The target is a ThiS family protein from Planctomycetaceae.

Target sequence (residues given without a prefix): MSTAIRVHIPASLRKLTDGISDVEVDAATVREVVIELDRRFPRIGDRLIEDDRLKQGVAVAVNSRLCATGLATPVPPGAEVQFVPALAGG

Starting antibody Fv (heavy chain H:, light chain L:, each numbered sequentially): VH: QVQLVQSGGGVVQPRRSLRLSCAASGFTFSDYDMHWVRQAPGKGLEWVAVIEDDGSEKYYADSVKGRFTVSRDNSKNTLYLQMNSLRAEDTSVYYCARDLTPGADAVIKDHGLGTWGQGTLVTVSS VL: QPVLTQPPSASGSPGQRVTISCSGSSSNIGADDVNWYQQLPGTAPKLLIYSFFVRLSGVPDRFSGSKSGTSASLAISGLQSEDEAVYYCAAPLDSSGLVQVFGGGTKLTVL

Structure prediction before any mutation:
Amino acid sequence: MSTAIRVHIPASLRKLTDGISDVEVDAATVREVVIELDRRFPRIGDRLIEDDRLKQGVAVAVNSRLCATGLATPVPPGAEVQFVPALAGG
Amino acid sequence: QVQLVQSGGGVVQPRRSLRLSCAASGFTFSDYDMHWVRQAPGKGLEWVAVIEDDGSEKYYADSVKGRFTVSRDNSKNTLYLQMNSLRAEDTSVYYCARDLTPGADAVIKDHGLGTWGQGTLVTVSS
Amino acid sequence: QPVLTQPPSASGSPGQRVTISCSGSSSNIGADDVNWYQQLPGTAPKLLIYSFFVRLSGVPDRFSGSKSGTSASLAISGLQSEDEAVYYCAAPLDSSGLVQVFGGGTKLTVL
Repeated sequence: MSTAIRVHIPASLRKLTDGISDVEVDAATVREVVIELDRRFPRIGDRLIEDDRLKQGVAVAVNSRLCATGLATPVPPGAEVQFVPALAGG
Repeated sequence: QVQLVQSGGGVVQPRRSLRLSCAASGFTFSDYDMHWVRQAPGKGLEWVAVIEDDGSEKYYADSVKGRFTVSRDNSKNTLYLQMNSLRAEDTSVYYCARDLTPGADAVIKDHGLGTWGQGTLVTVSS
Repeated sequence: QPVLTQPPSASGSPGQRVTISCSGSSSNIGADDVNWYQQLPGTAPKLLIYSFFVRLSGVPDRFSGSKSGTSASLAISGLQSEDEAVYYCAAPLDSSGLVQVFGGGTKLTVL
């Protein structure tokens, strides 16, 4: 799938995916990535989204680059997406 | 700026004790788990100990269990390592380091060591 | 015996790409995340990459991380003389996530 988005599941969420660490989804934004993950793995969306935003302490990287625009961030075809801890500066 | 400034090293005889200090500034010390890592001369890094942000839990490498105690004083922004029953193999540069992720209840955590002290040499020699 | 195995040395010429491996097991790399550190001569280690792939702010794009099964890799492209250092991988030793282990380190020489 040349357009599939590859999603790396953080270790802390792998109980919800039966240990699966990497998943392919069809999506064009980070929001759509989370929606597709939640369809496949019930409750994973609740760990990532709160009040229509990425949950406090959650950040997203697209192709290994941290993204400031959260759920609205575009994901180009074939991109890699990772949910990681949000970091304080420094 | 985020800083960890270490003190308390030196030369000590076997079976004696020494206490290392690591003074933190530039961040909310009580939000972060803190680690000790050591490096014997010419050797690699060896993780030594961790203490949780509120001091409630402590973990140690097998090589130091029963001899070393990690502690913290959050009112003084200071991390300590009490080293008892010192042996020649404890000779190392000791680093304090801050855990990358603040908060005990983070949904996603990474225990990488994002900030390091400058290191302090402990030499155990008769 | 080290839980994480790295080659003891690696080398490359300026401008080339070098890859440093870190071999572990299902209980560390397979179950949790890997971090990479750079230690320049005479200095404290510096965190480069966390969560297998993500560069800390200020780390050049030529540093990249990857994973496969129970192994992780650090790649350095466009090699420069200042990249000469020892590189360590690290991962949790057990399920607590707090107890850490370092690989043995890889001494990178830039020819």

All structures and binding changes here are computational predictions, not observations.

Trial 1 is H:K109Y/L:D32T/L:Y50S. Framework residue L:Y50 rests against L87, while H:K109 grazes P85 and L:D32 grazes A11 and R14. If these substitutions are applied, predicted binding falls sharply. No reliable pose emerges, though serine may be too small to replace the tyrosine's packing.

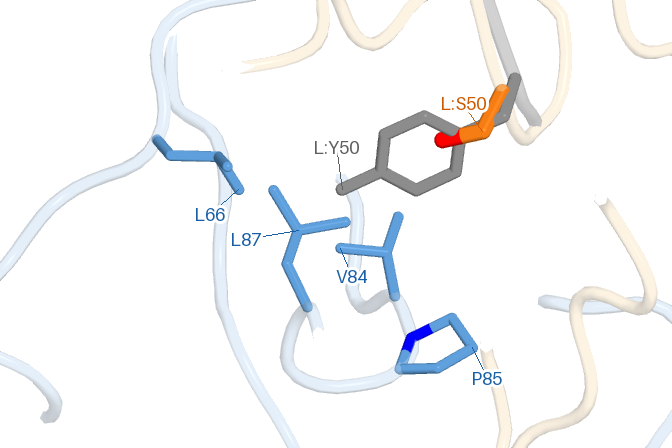
L:Y50S near L66, V84, P85 and L87, with the old side chain gray, the new one orange and target residues blue. The close-ups each come from a single predicted structure, whose polar contacts are dashed; the description keeps to bonds found in a majority of the models.

Trial 2 is H:L100M/L:D32A/L:F53Y. H:L100 in CDR-H3 touches L87, L:F53 in CDR-L2 touches Q82, and L:D32 skims A11 and R14. Introduce these and you get a decline in predicted binding. The pose is uncertain, leaving the cause unresolved.

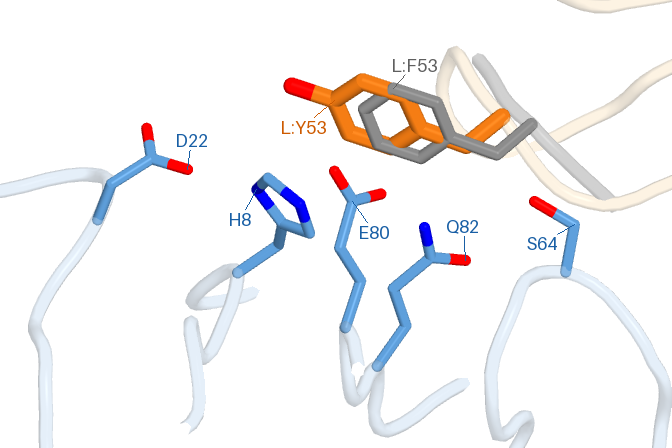
L:F53Y near H8, D22, S64, E80 and Q82.

Trial 3 is H:D110V/L:F53N/L:V54K. The original residues lie against P85, Q82 and L66, respectively. The combination likely disfavors complex formation strongly. The model cannot place the binder confidently; making two hydrophobic CDR-L2 residues polar may sacrifice useful packing.

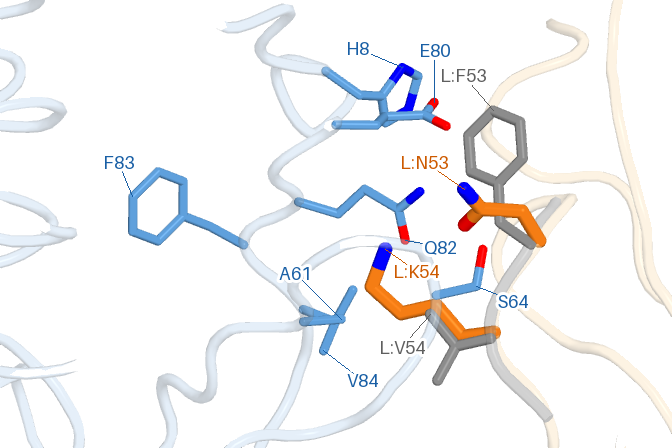
L:F53N/L:V54K on the earlier pose, near H8, A61, S64, Q82 and V84.

Trial 4 is H:L100K/L:F53P, replacing side chains that meet L87 and Q82. In this variant, predicted recognition roughly equals that of the current lead, still the starting design. Neither new residue holds a steady contact, but the binder docks differently, so this says little about their value in the original pose.

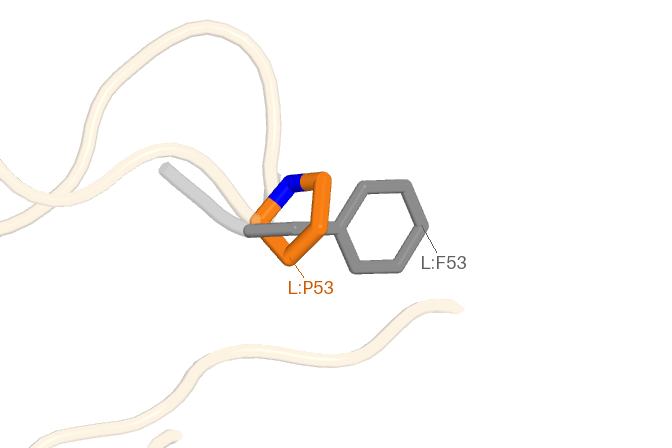
L:F53P, with the old binder laid onto the new pose.

Trial 5 is H:V107L/L:D33E. H:V107 contacts R47, K55 and V58, and its backbone hydrogen-bonds to S12; L:D33 in CDR-L1 brushes H8 and A11. What the pair produces is essentially unaltered predicted binding. Leucine retains the R47 contact and the backbone bond, which needs no particular side chain. Glutamate only skims P10, A11 and R14.

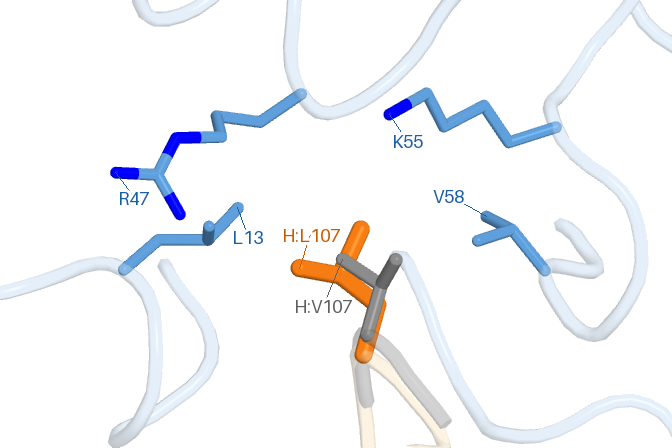
H:V107L near L13, R47, K55 and V58.

Trial 6 is H:K109Q/L:Y50V/L:V54I. H:K109 grazes P85, L:Y50 meets L87, and L:V54 meets L66. If these are applied, modelled binding drops steeply. No dependable pose results. Valine, like serine, may be too short at L:50, although neither is tested alone.

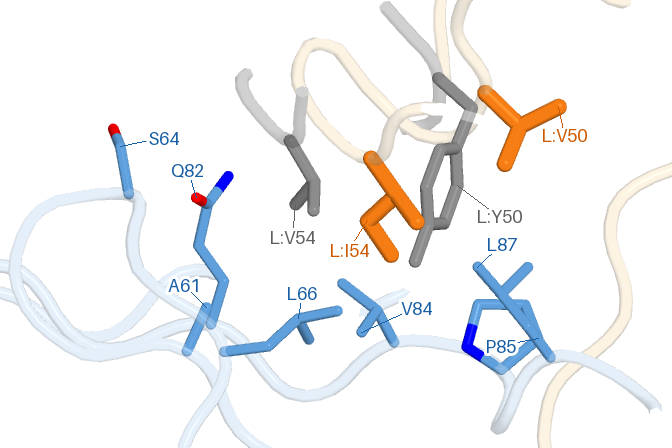
L:V54I/L:Y50V near A61, L66, Q82, V84, P85 and L87.

Trial 7 is H:I108Y/L:R55L. H:I108 nestles among P10, V58, F83, V84 and P85, while L:R55 lightly touches S64 and R65. Introduce both and you get a large predicted decline. The docking is unreliable; plausibly, tyrosine's ring and hydroxyl fit poorly into this hydrophobic patch.

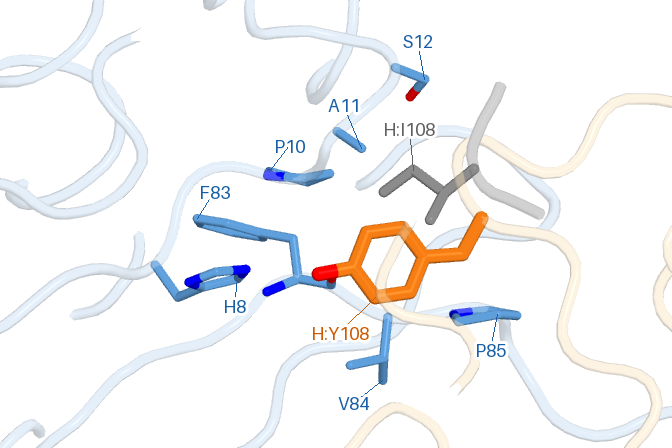
H:I108Y near P10, F83, V84 and P85.

Trial 8 is H:L100Y/H:D110N/L:Y50L. H:L100 and L:Y50 both contact L87, and H:D110 lies against P85. The combination likely favors complex formation strongly, and it becomes the current lead. H:Y100 spans P85 and L87, H:N110 stays on P85, and L:L50 packs against V84. Elsewhere, H:I108 reaches L13, L:V54 reaches Q82, and L:D33 forms a salt bridge with R14. Better hydrophobic fit and one less charge beside P85 may both help, but their shares cannot be separated.

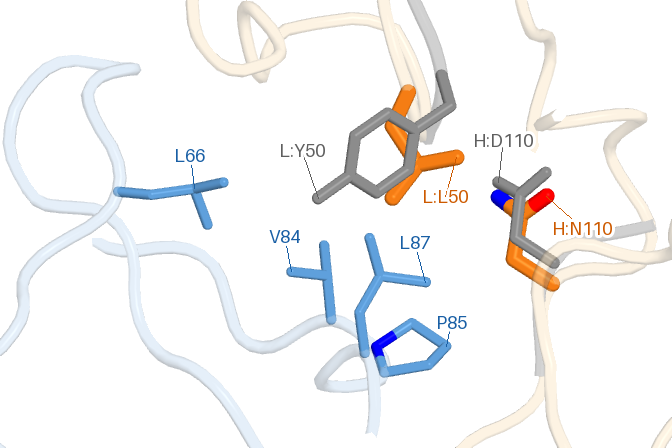
L:Y50L/H:D110N near L66, V84, P85 and L87.

Trial 9 is L:A31L/L:D33E. The L:A31 backbone hydrogen-bonds to R14, while L:D33 bonds to H8 and the A11 backbone and pairs with R14. In this variant, predicted recognition is far poorer than in the current lead. Leucine makes no lasting contact, glutamate only grazes A11, and L:D32 takes over the salt bridge. H:I108 loses L13 and H:K109 loses its backbone bond to S12, suggesting that a disturbance in CDR-L1 spreads across the interface.

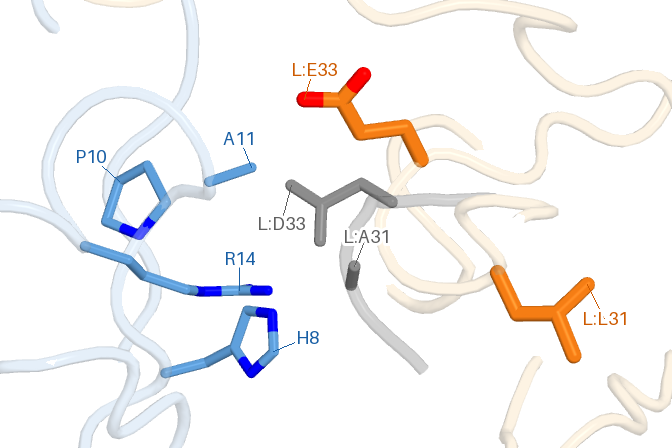
L:D33E/L:A31L near H8, P10, A11 and R14.

Trial 10 is H:I108T/L:D33P/L:V54I. H:I108 fills the hydrophobic patch, L:D33 holds H8, A11 and R14, and L:V54 contacts A61, L66 and Q82. What these produce is much weaker predicted binding. No trustworthy pose remains. Threonine offers less nonpolar surface and proline cannot form a salt bridge, so two anchors may fail together.

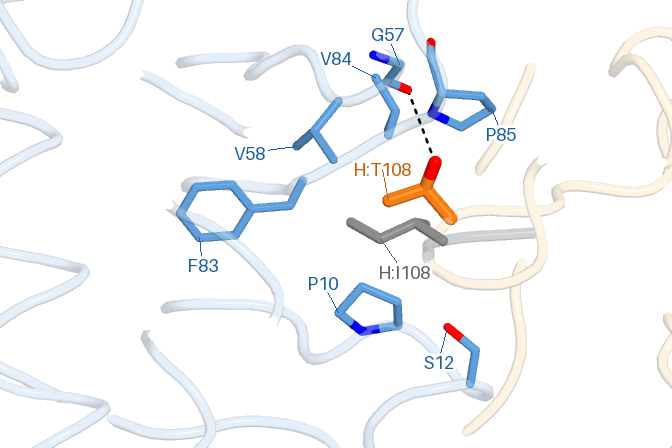
H:I108T near P10, V58, F83, V84 and P85.

Trial 11 is H:R98T/H:V107W/L:R55T. H:R98 has no steady target contact, H:V107 leans on R47 and K55, and L:R55 packs against S64, bonding backbone to backbone, close to the like-charged R65. If these are applied, predicted binding goes down sharply. Without a reliable pose, crowding by tryptophan and altered loop shapes are only possible explanations.

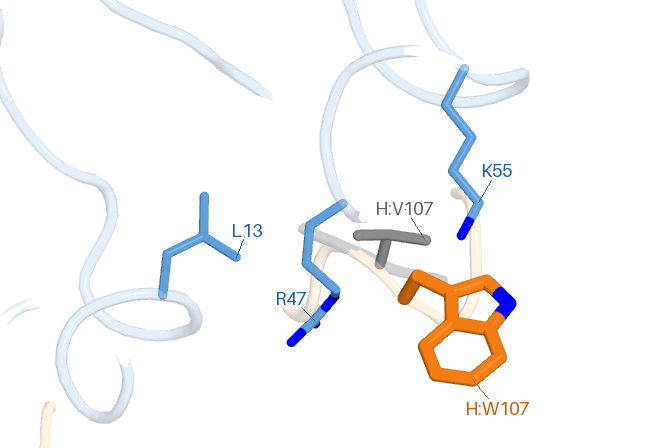
H:V107W near L13, R47 and K55.

Trial 12 is L:D33E/L:F52D/L:L98E. L:D33 engages H8, A11 and R14, L:F52 rests on H8, and L:L98 has no regular target partner. Introduce these and you get a predicted improvement, making this the current lead. L:E33 keeps the A11 bond and R14 salt bridge, exchanging the H8 bond for packing on P10. The other new residues make no steady contact, and L:K67 loses S21 and D22. Added negative charge may suit the region around R14, but glutamate's mixed results in trials 5 and 9 suggest that context matters.

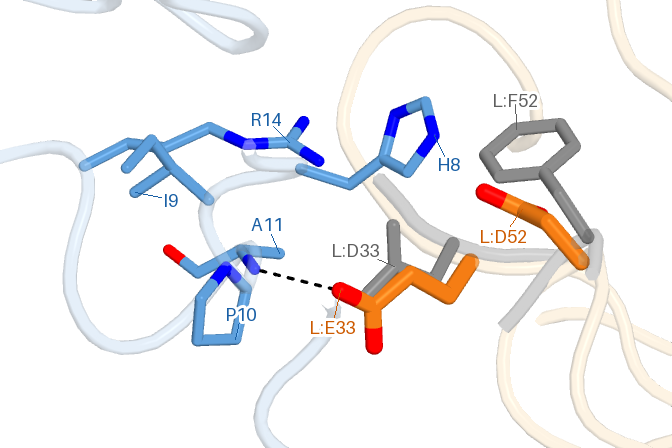
L:D33E/L:F52D near H8, I9, P10, A11 and R14.

Trial 13 is H:Y100W/H:V107L/H:I108L. H:Y100 covers P85 and L87, H:V107 meets R47 and K55, and H:I108 occupies the hydrophobic patch. The combination likely leaves complex formation about unchanged, so the current lead stays. Tryptophan adds L66 and a hydrogen bond to the P85 backbone, H:L107 keeps only K55, and H:L108 preserves all of isoleucine's partners. Contacts with A88 and R65 appear while light-chain packing on P10 and Q82 lessens, so gains and losses may cancel.

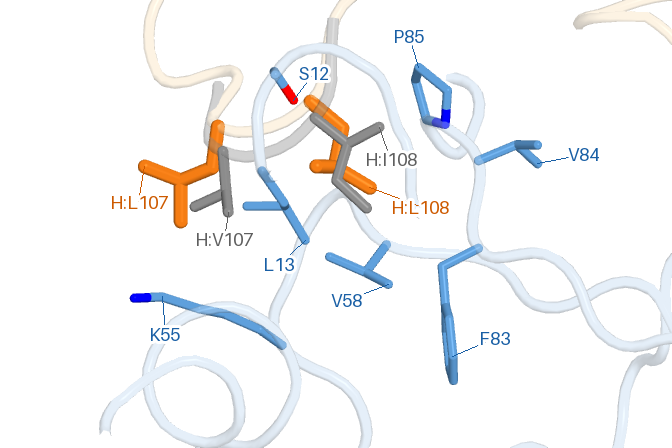
H:I108L/H:V107L near S12, L13, K55, V58, F83, V84 and P85.

Trial 14 is H:Y32M/H:L113F. H:Y32 in CDR-H1 just brushes A88, and H:L113 in CDR-H3 has no stable target contact. In this variant, predicted recognition is improved, and it becomes the current lead. Neither new side chain engages the target steadily, yet L:R55 now packs against R65 and the L:V59 backbone hydrogen-bonds to it. The effect may be indirect, through loop or domain positioning.

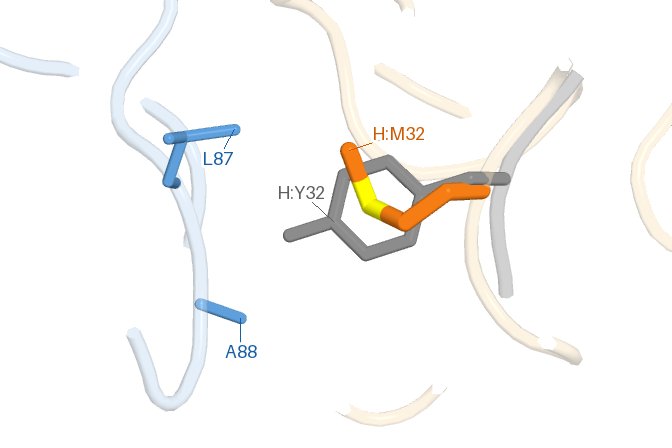
H:Y32M near L87 and A88.

Trial 15 is H:D33N/H:G103S/L:P92E, at positions without persistent target contacts. What these produce is practically unaltered predicted binding. The replacements also stay disengaged, which probably explains the indifference, and they are not retained.

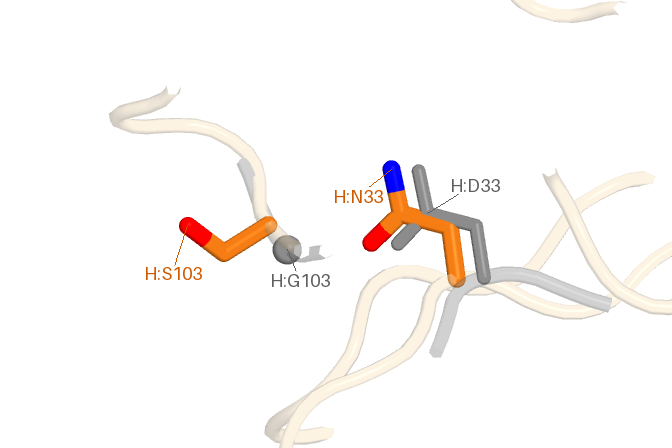
Close-up of H:D33N/H:G103S.

Trial 16 is H:K109R/L:R55K. The H:K109 backbone bonds to S12; L:R55 bonds to the N63 and S64 backbones and packs against R65. If both are applied, predicted binding stays about flat, and the current lead is kept. The N63 bond disappears but the other contacts persist, probably because both swaps preserve charge and the surviving bonds use the binder's backbone.

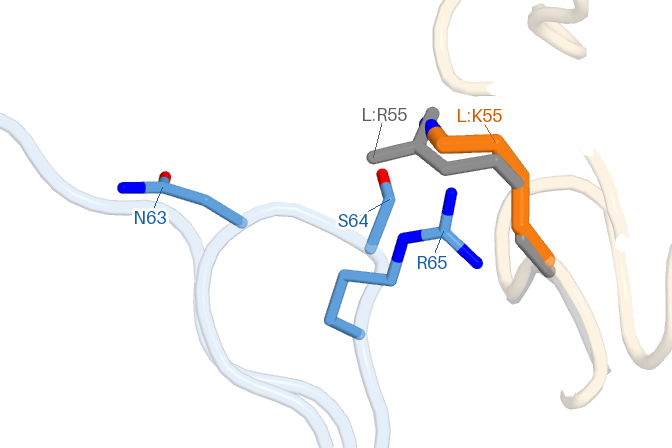
L:R55K near N63, S64 and R65.

The best design is that of trial 14, predicted with a confident interface to bind far better than the start. It carries H:Y32M/H:L100Y/H:D110N/H:L113F/L:D33E/L:Y50L/L:F52D/L:L98E.

Its sequence: VH: QVQLVQSGGGVVQPRRSLRLSCAASGFTFSDMDMHWVRQAPGKGLEWVAVIEDDGSEKYYADSVKGRFTVSRDNSKNTLYLQMNSLRAEDTSVYYCARDYTPGADAVIKNHGFGTWGQGTLVTVSS VL: QPVLTQPPSASGSPGQRVTISCSGSSSNIGADEVNWYQQLPGTAPKLLILSDFVRLSGVPDRFSGSKSGTSASLAISGLQSEDEAVYYCAAPLDSSGEVQVFGGGTKLTVL

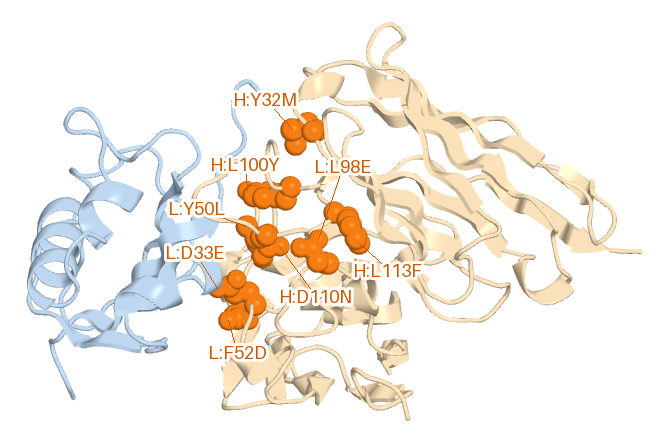
The final complex, with the target pale blue, the binder pale orange and side chains changed from the start as orange spheres.

The predictions favor a hydrophobic center: isoleucine or leucine at H:108 against P10, L13, V58, F83, V84 and P85. Around it they favor an aromatic H:100 and a neutral asparagine at H:110 beside P85, leucine at L:50 on V84, and valine or leucine at H:107 toward R47 and K55. On the light chain, they favor an acidic L:33 that bonds to A11 and pairs with R14, phenylalanine at L:53 on H8 and Q82, and valine at L:54 on A61, L66 and Q82. Arginine or lysine serves at both H:109 and L:55, whose backbones bond to S12 and S64.

The modelled losses caution against tyrosine or threonine at H:108, tryptophan at H:107, short side chains at L:50, leucine at L:31, proline at L:33, and replacing L:V54. Because every trial combines substitutions, these preferences remain inferences about individual positions.